User: The target is a Sel1 repeat family protein from Pseudomonas, possibly a single domain of it: MRSKFAAAAWLLSLLPLAAHAAPGDSDLAQARELLSLSQSSIKDYDLLTTQGGTDPALQTQFVNYVTFAREALPALRRSAEEGNAAGQYLLAMTLRIPSVGPSEKQEAVCDLLMRSAKQNFLPAALVGPSICQEQMAPQDMQGGLKQAIEQAPRHAAYYPMQSPAYRLCVHNQRAAFPLPELTQAEFEAEAYFELARRTKAVSRRGQEERLRYLRLAMERDCEGAKSAVAALEARLKS

The starting binder is a nanobody: QVQLVESGGGLVQAEGSLRLSCLVSGDTSGIFMAGWYRQAPGKQREFVARILYDGDTKYADSVRGRFTISKDNSKKTLYLQMGSLQPEDTAVYYCRLLGPRSYWGQGTQVTVSS

Predicted structure:
Amino acid sequence: MRSKFAAAAWLLSLLPLAAHAAPGDSDLAQARELLSLSQSSIKDYDLLTTQGGTDPALQTQFVNYVTFAREALPALRRSAEEGNAAGQYLLAMTLRIPSVGPSEKQEAVCDLLMRSAKQNFLPAALVGPSICQEQMAPQDMQGGLKQAIEQAPRHAAYYPMQSPAYRLCVHNQRAAFPLPELTQAEFEAEAYFELARRTKAVSRRGQEERLRYLRLAMERDCEGAKSAVAALEARLKS
Amino acid sequence: QVQLVESGGGLVQAEGSLRLSCLVSGDTSGIFMAGWYRQAPGKQREFVARILYDGDTKYADSVRGRFTISKDNSKKTLYLQMGSLQPEDTAVYYCRLLGPRSYWGQGTQVTVSS
Repeated sequence: MRSKFAAAAWLLSLLPLAAHAAPGDSDLAQARELLSLSQSSIKDYDLLTTQGGTDPALQTQFVNYVTFAREALPALRRSAEEGNAAGQYLLAMTLRIPSVGPSEKQEAVCDLLMRSAKQNFLPAALVGPSICQEQMAPQDMQGGLKQAIEQAPRHAAYYPMQSPAYRLCVHNQRAAFPLPELTQAEFEAEAYFELARRTKAVSRRGQEERLRYLRLAMERDCEGAKSAVAALEARLKS
Repeated sequence: QVQLVESGGGLVQAEGSLRLSCLVSGDTSGIFMAGWYRQAPGKQREFVARILYDGDTKYADSVRGRFTISKDNSKKTLYLQMGSLQPEDTAVYYCRLLGPRSYWGQGTQVTVSS
């Protein structure tokens, strides 16, 4: 009997460590259900916009969009305060929605994106510098993003995750509206392309490094990187 | 309150260009979308273009490639650059803001002669 209890206790201590969700995961899941309803409502709203004029259905969808996003805020705040990197990212992105977050939101948004990026959450490390140029631009641009790519598998459960507004991998075009969710591989592709853009390609060594990043993006189906790879390969052969 | 005043309409020959402006005054906090609509005589008002708070744009098929919507937040102005104009583009053009409330301008006439 003593050995059976000792074996069970040992197995329980391993199981809780392996099975435990990260802090804020329960609140995050709750918030994401509401955010899904919000995104569905604004997709319907945007579709109806092309019908012209005023329409009670347009008003209903807009109110639903804002209401569901606002209802998600308490759970997002709890998730973010518990240190959840995905919660911090989604809270920041949700606060940027007009009529949802406060009018004076830039400082709070950028604090959240910095906290998320410091945890190597790849979406925040990728998106943050474009939103928070003062707060995030002077950093080691390649080191932080490289670390976030390396750490992306630790956050696998949070993907697919809300896209950046611009996607290099679709020819540097604005993403569709509402913003789609990207897989981990799609985020890695965008990040490798961004690393390539940040790599100076004056010297042969720099050109080879930029090419290495572009190829890593292409390995993840980054269509927008194909022409840059071809051009740089041709330049390196001459 | 919020007021929208369109300008830049007028008479123009086919294949010509016009730039419409919509000057916004009042409290615009929470504005989510800005857009242009048009109404030809005897027809229903139709969508032309819109721009969202994050800069995303959408165009009606009939104007895609010819018209460009843009905004200048410092001037509180929405623009519609219209190129390659055709007689079927003749209409009253309205700007619209959508946020907590929906706001419409009074309209500006665009007439394209053959």

What is the site like?

Reply: It spans target helices and loops, mixing hydrophobic side chains such as Y45, F62, P98 and F177 with the acidic D46 and D55. Numbering is sequential along each chain, not by an antibody scheme. All structures and binding outcomes here are computed, not measured.

User: What does G30->D/Y53->W/D56->I do to binding?

Reply: Improvement, by prediction. Binder I56 nestles against target A165, F177 and L179, a nonpolar patch that probably suits it better than aspartate. W53 keeps the tyrosine's contact with target P98 and adds I97, while D30 loses a backbone hydrogen bond to target S99. This design alone cannot divide the credit. All three substitutions enter the baseline, the best design so far.

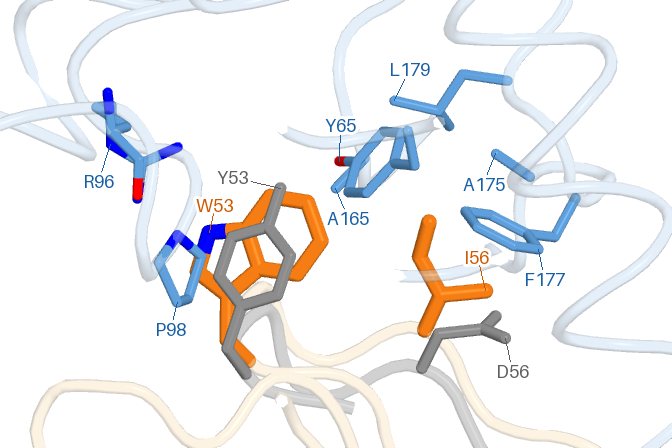
Y53->W/D56->I near target P98, A165, F177 and L179, with old side chains gray, new ones orange and target residues blue. The close-ups each come from a single predicted structure, whose polar contacts are dashed; some don't hold up in repeat predictions, and the text doesn't count them.

User: What's the binding verdict on G99->D?

Reply: Unfavorable: weaker predicted binding. Glycine grazes target Y45 and F62, and aspartate only brushes F62 and S99. Elsewhere, binder F32 loses target I42, and target F177 trades binder I56 for W53. A charged side chain here may unsettle the surrounding fit.

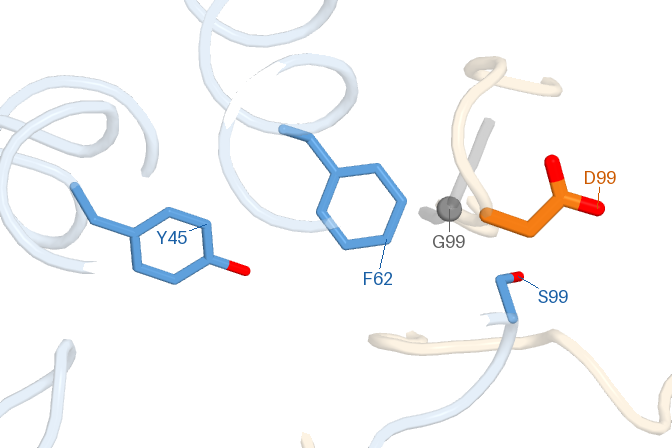
G99->D with target Y45, F62 and S99.

User: Does L52->Y help or hurt?

Reply: It hurts predicted binding. Tyrosine keeps this CDR2 position's contact with target F177 and adds a hydrogen bond to D46. Binder R50 gains target T49, but binder K58 loses target T50. The larger ring may disturb its neighbors more than the new bonds repay.

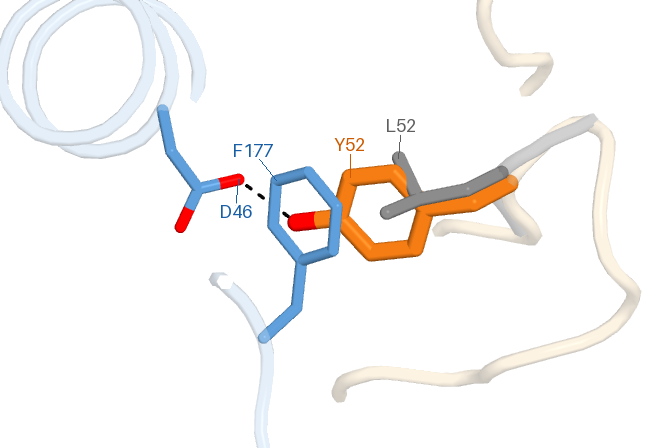
L52->Y with target D46 and F177.

User: Does M33->R make this a better binder?

Reply: No, a far worse one is predicted. The CDR1 methionine rests against target Y45 and T49. The arginine design cannot be placed reliably, so its contacts are unknown, but burying a charge against that helix is plausibly costly.

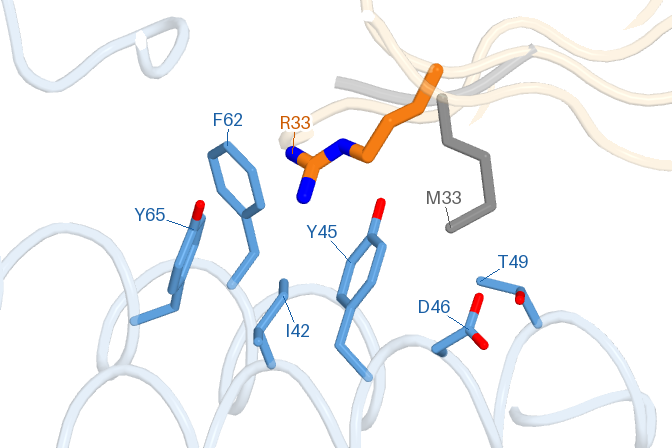
M33->R laid onto the baseline's pose, with target Y45, D46 and T49.

User: True or false: I56->T costs the binder some binding.

Reply: True, the predicted loss is large. Isoleucine fits against target A165, F177 and L179, whereas threonine only skims A175 and F177. Binder M33 and Y37 also lose target T49, although binder P100 gains a backbone hydrogen bond to target Q59. Threonine seems too small and polar for the patch.

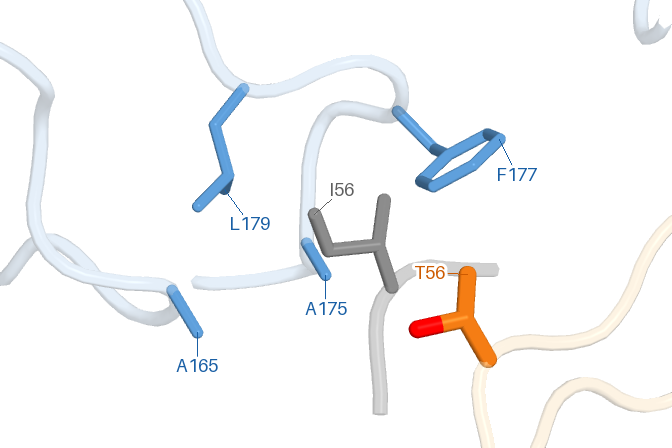
I56->T with target A165, A175, F177 and L179.

User: Describe the binding consequence of S102->T.

Reply: Improvement, as computed. Serine and threonine at this CDR3 position both make only glancing contact with target D55, so the contacts don't explain the gain. T102 joins the baseline.

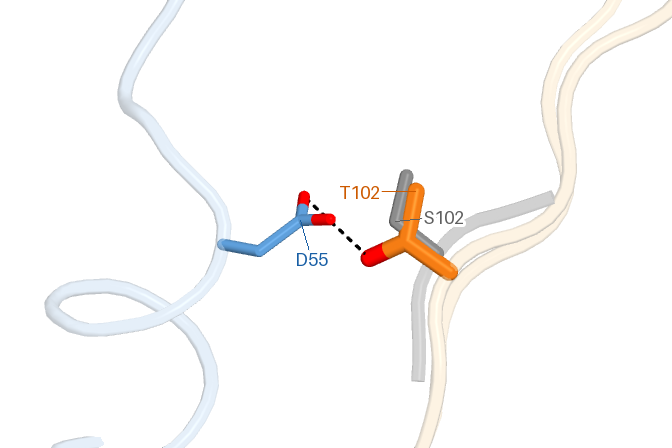
S102->T with target D55.

User: What's the verdict on F32->H/R96->F/P100->L?

Reply: Unfavorable: much weaker modelled binding. Binder H32 keeps target F62 and F177 but loses I42 and Y65. Replacing binder R96 removes a salt bridge to target D55. Binder L100 retains target F62 and adds S99 and a backbone hydrogen bond to Q59. The losses probably outweigh these and other new contacts, but no single substitution can be blamed.

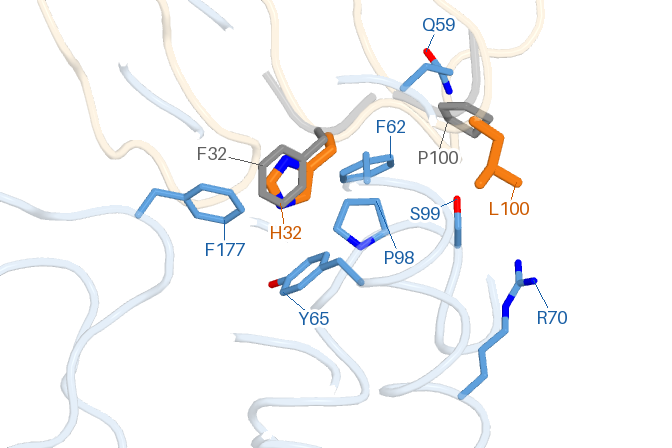
F32->H/P100->L with target Q59, F62, Y65, S99 and F177.

User: Does P100->I help or hurt?

Reply: It hurts, in the prediction. Both side chains lie against target F62, so the contacts offer no explanation. Proline's rigid ring may help hold CDR3 in shape.

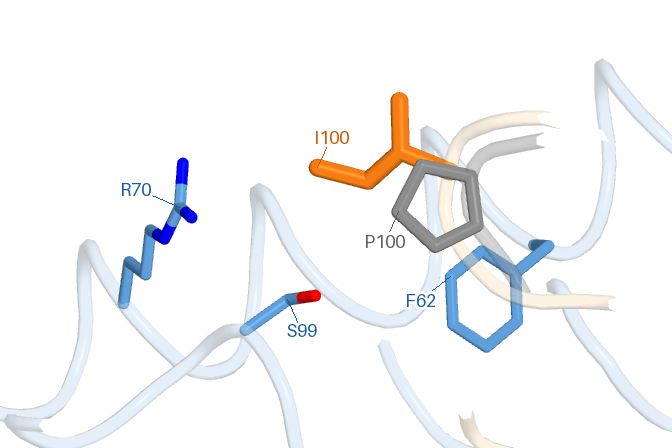
P100->I with target F62, R70 and S99.

User: Does T57->I/R96->L/L98->F give a better binder?

Reply: No, it is predicted to be worse. Binder position 98 exchanges target Y45 for L48, Q59 and F62, binder L96 cannot keep the salt bridge to target D55, and position 57 has no lasting contact either way. The pose shifts: despite some new contacts, binder F32, M33 and W53 lose target I42, Y45 and R96, respectively. Either the shift or the missing charge could be responsible.

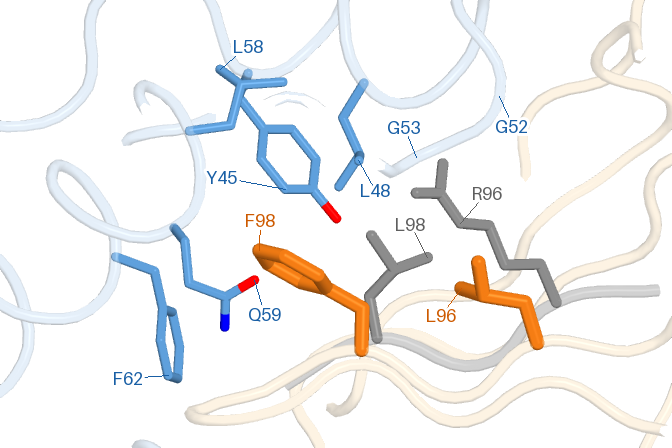
R96->L/L98->F with target Y45, L48, G52, Q59 and F62.

User: True or false: I56->D gives up some binding.

Reply: True, predicted binding falls sharply. Aspartate forms a salt bridge with target R174 but abandons A165 and L179, and binder D54 also loses target A165. This reverses one of the first design's substitutions on its own, supporting a real contribution from I56. As with threonine, a polar side chain appears to be a poor replacement for hydrophobic contact.

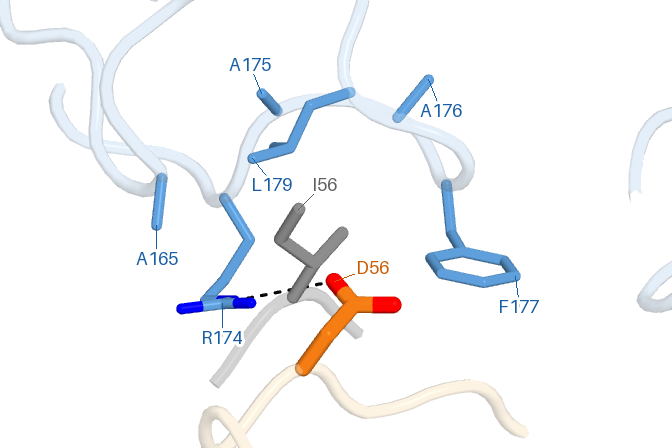
I56->D with target A165, R174, F177 and L179.

User: What follows from W53->V/G55->W/P100->S?

Reply: Decline, predicted to be steep. Binder W53 covers target R96, I97 and P98, while valine reaches only P98. Binder S100 loses the proline's contact with target F62, and binder D54 and I56 lose target A165. New backbone hydrogen bonds, from W55 to target R174 and S100 to target Q59, apparently don't compensate, though the individual effects remain entangled.

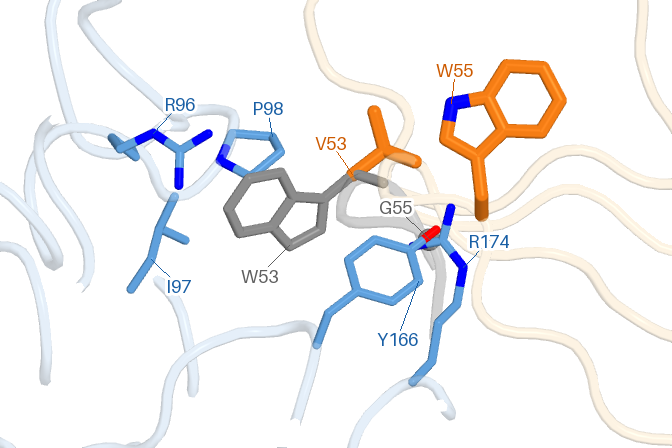
W53->V/G55->W with target R96, I97, P98 and R174.

User: What's the binding verdict on L52->I?

Reply: Favorable: stronger predicted binding. Both isomers sit against target F177, so the contacts don't show why. Isoleucine branches closer to the backbone and may fit more snugly, without tyrosine's bulk. I52 is carried into the baseline.

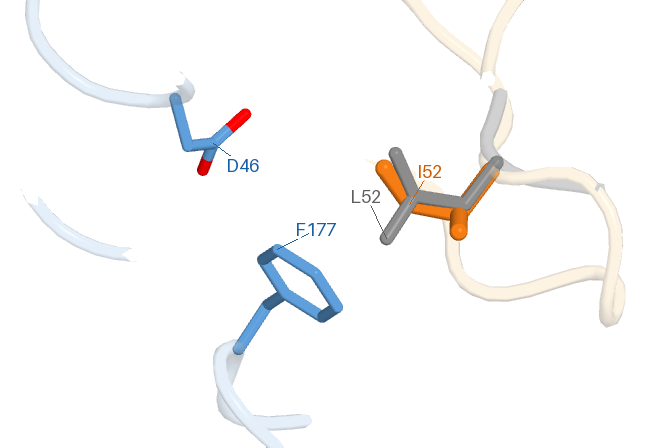
L52->I with target D46 and F177.

User: Does S29->I/F32->M/D54->R help or hurt?

Reply: It hurts badly, by prediction, and no trustworthy bound structure emerges. In the baseline, binder S29 grazes target P98, binder F32 sits among target I42, F62, Y65 and F177, and binder D54 meets target A165. Losing the aromatic ring is a plausible cause, but the charge reversal or S29->I could also contribute.

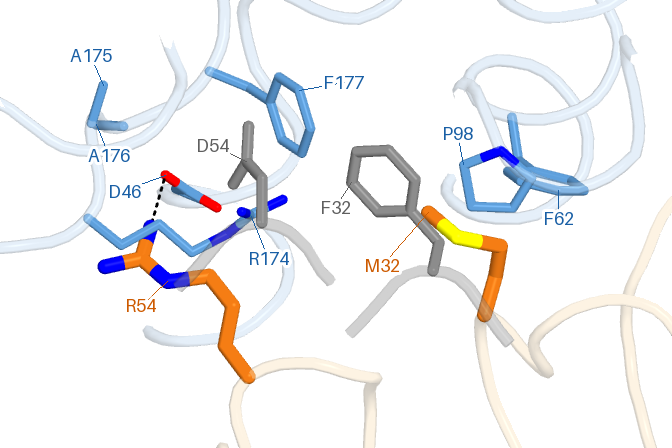
F32->M/D54->R with target F62, P98, R174 and F177.

User: Does F32->R make the nanobody a better binder?

Reply: No, a much worse one is expected, with no dependable placement on the target. This design isolates binder position 32. Its phenylalanine occupies a largely aromatic hollow formed by target I42, F62, Y65 and F177, which probably accommodates a flexible, charged arginine poorly.

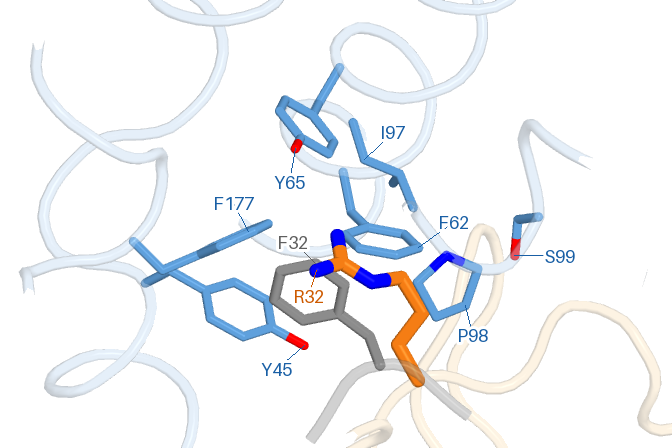
F32->R with target Y45, F62, Y65 and F177.

User: True or false: D30->L/Y59->G/L98->M sacrifices some binding.

Reply: True, modelled binding drops. Binder L30 gains contact with target S99, but position 98 moves from target Y45 to T49, and binder K58 loses its salt bridge to target D46. Binder position 59 has no persistent target contact, though glycine there might loosen CDR2 beside K58. These effects cannot be separated, and the baseline stands.

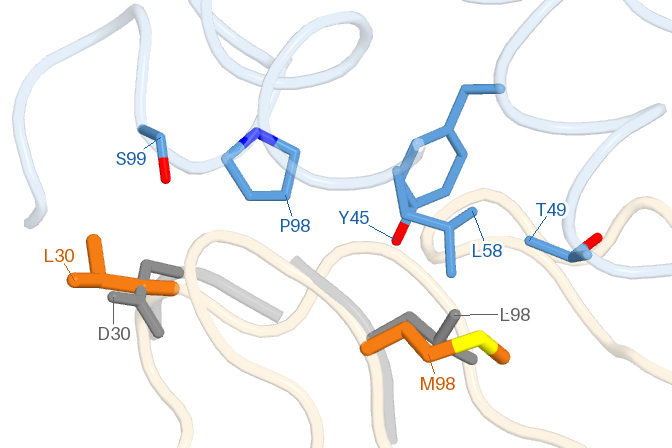
D30->L/L98->M with target Y45, T49, P98 and S99.

User: Which design is best overall?

Reply: The one carrying G30->D/L52->I/Y53->W/D56->I/S102->T. It is predicted to bind far better than the start, with a confidently modelled interface.

Its sequence is: QVQLVESGGGLVQAEGSLRLSCLVSGDTSDIFMAGWYRQAPGKQREFVARIIWDGITKYADSVRGRFTISKDNSKKTLYLQMGSLQPEDTAVYYCRLLGPRTYWGQGTQVTVSS

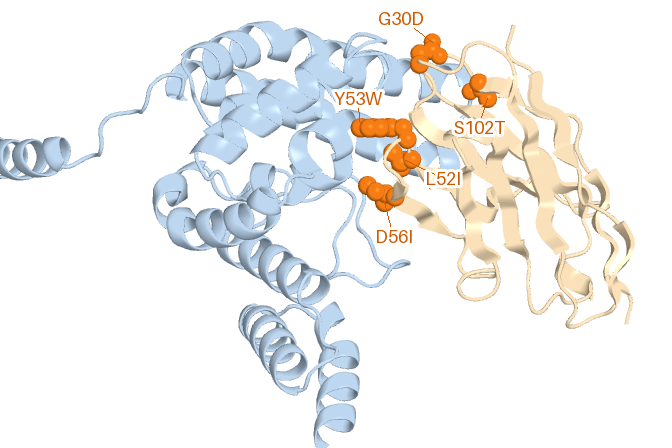
The final complex, with the target pale blue, the binder pale orange and side chains that differ from the start as orange spheres.

User: What does this target want from a binder?

Reply: The predictions favor a closely fitted hydrophobic center. In CDR1, that means phenylalanine at 32 among target I42, F62, Y65 and F177, and methionine at 33 against target Y45 and T49. In CDR2, they favor isoleucine at 52 against target F177 and isoleucine at 56 on target A165, F177 and L179. Tryptophan at 53 covers target R96, I97 and P98, although it is never changed alone.

Around that center, the best design pairs binder R50 and K58 with target D46, and binder R96 with target D55. Its CDR3 keeps L98 and G99 against target Y45 and P100 against target F62, with threonine favored at 102 for unclear reasons.

The predictions disfavor arginine at binder positions 32 and 33, tyrosine at 52, small polar or acidic residues at 56, aspartate at 99 and isoleucine at 100. They also argue against adding a hydrogen bond or salt bridge at the expense of existing hydrophobic fit.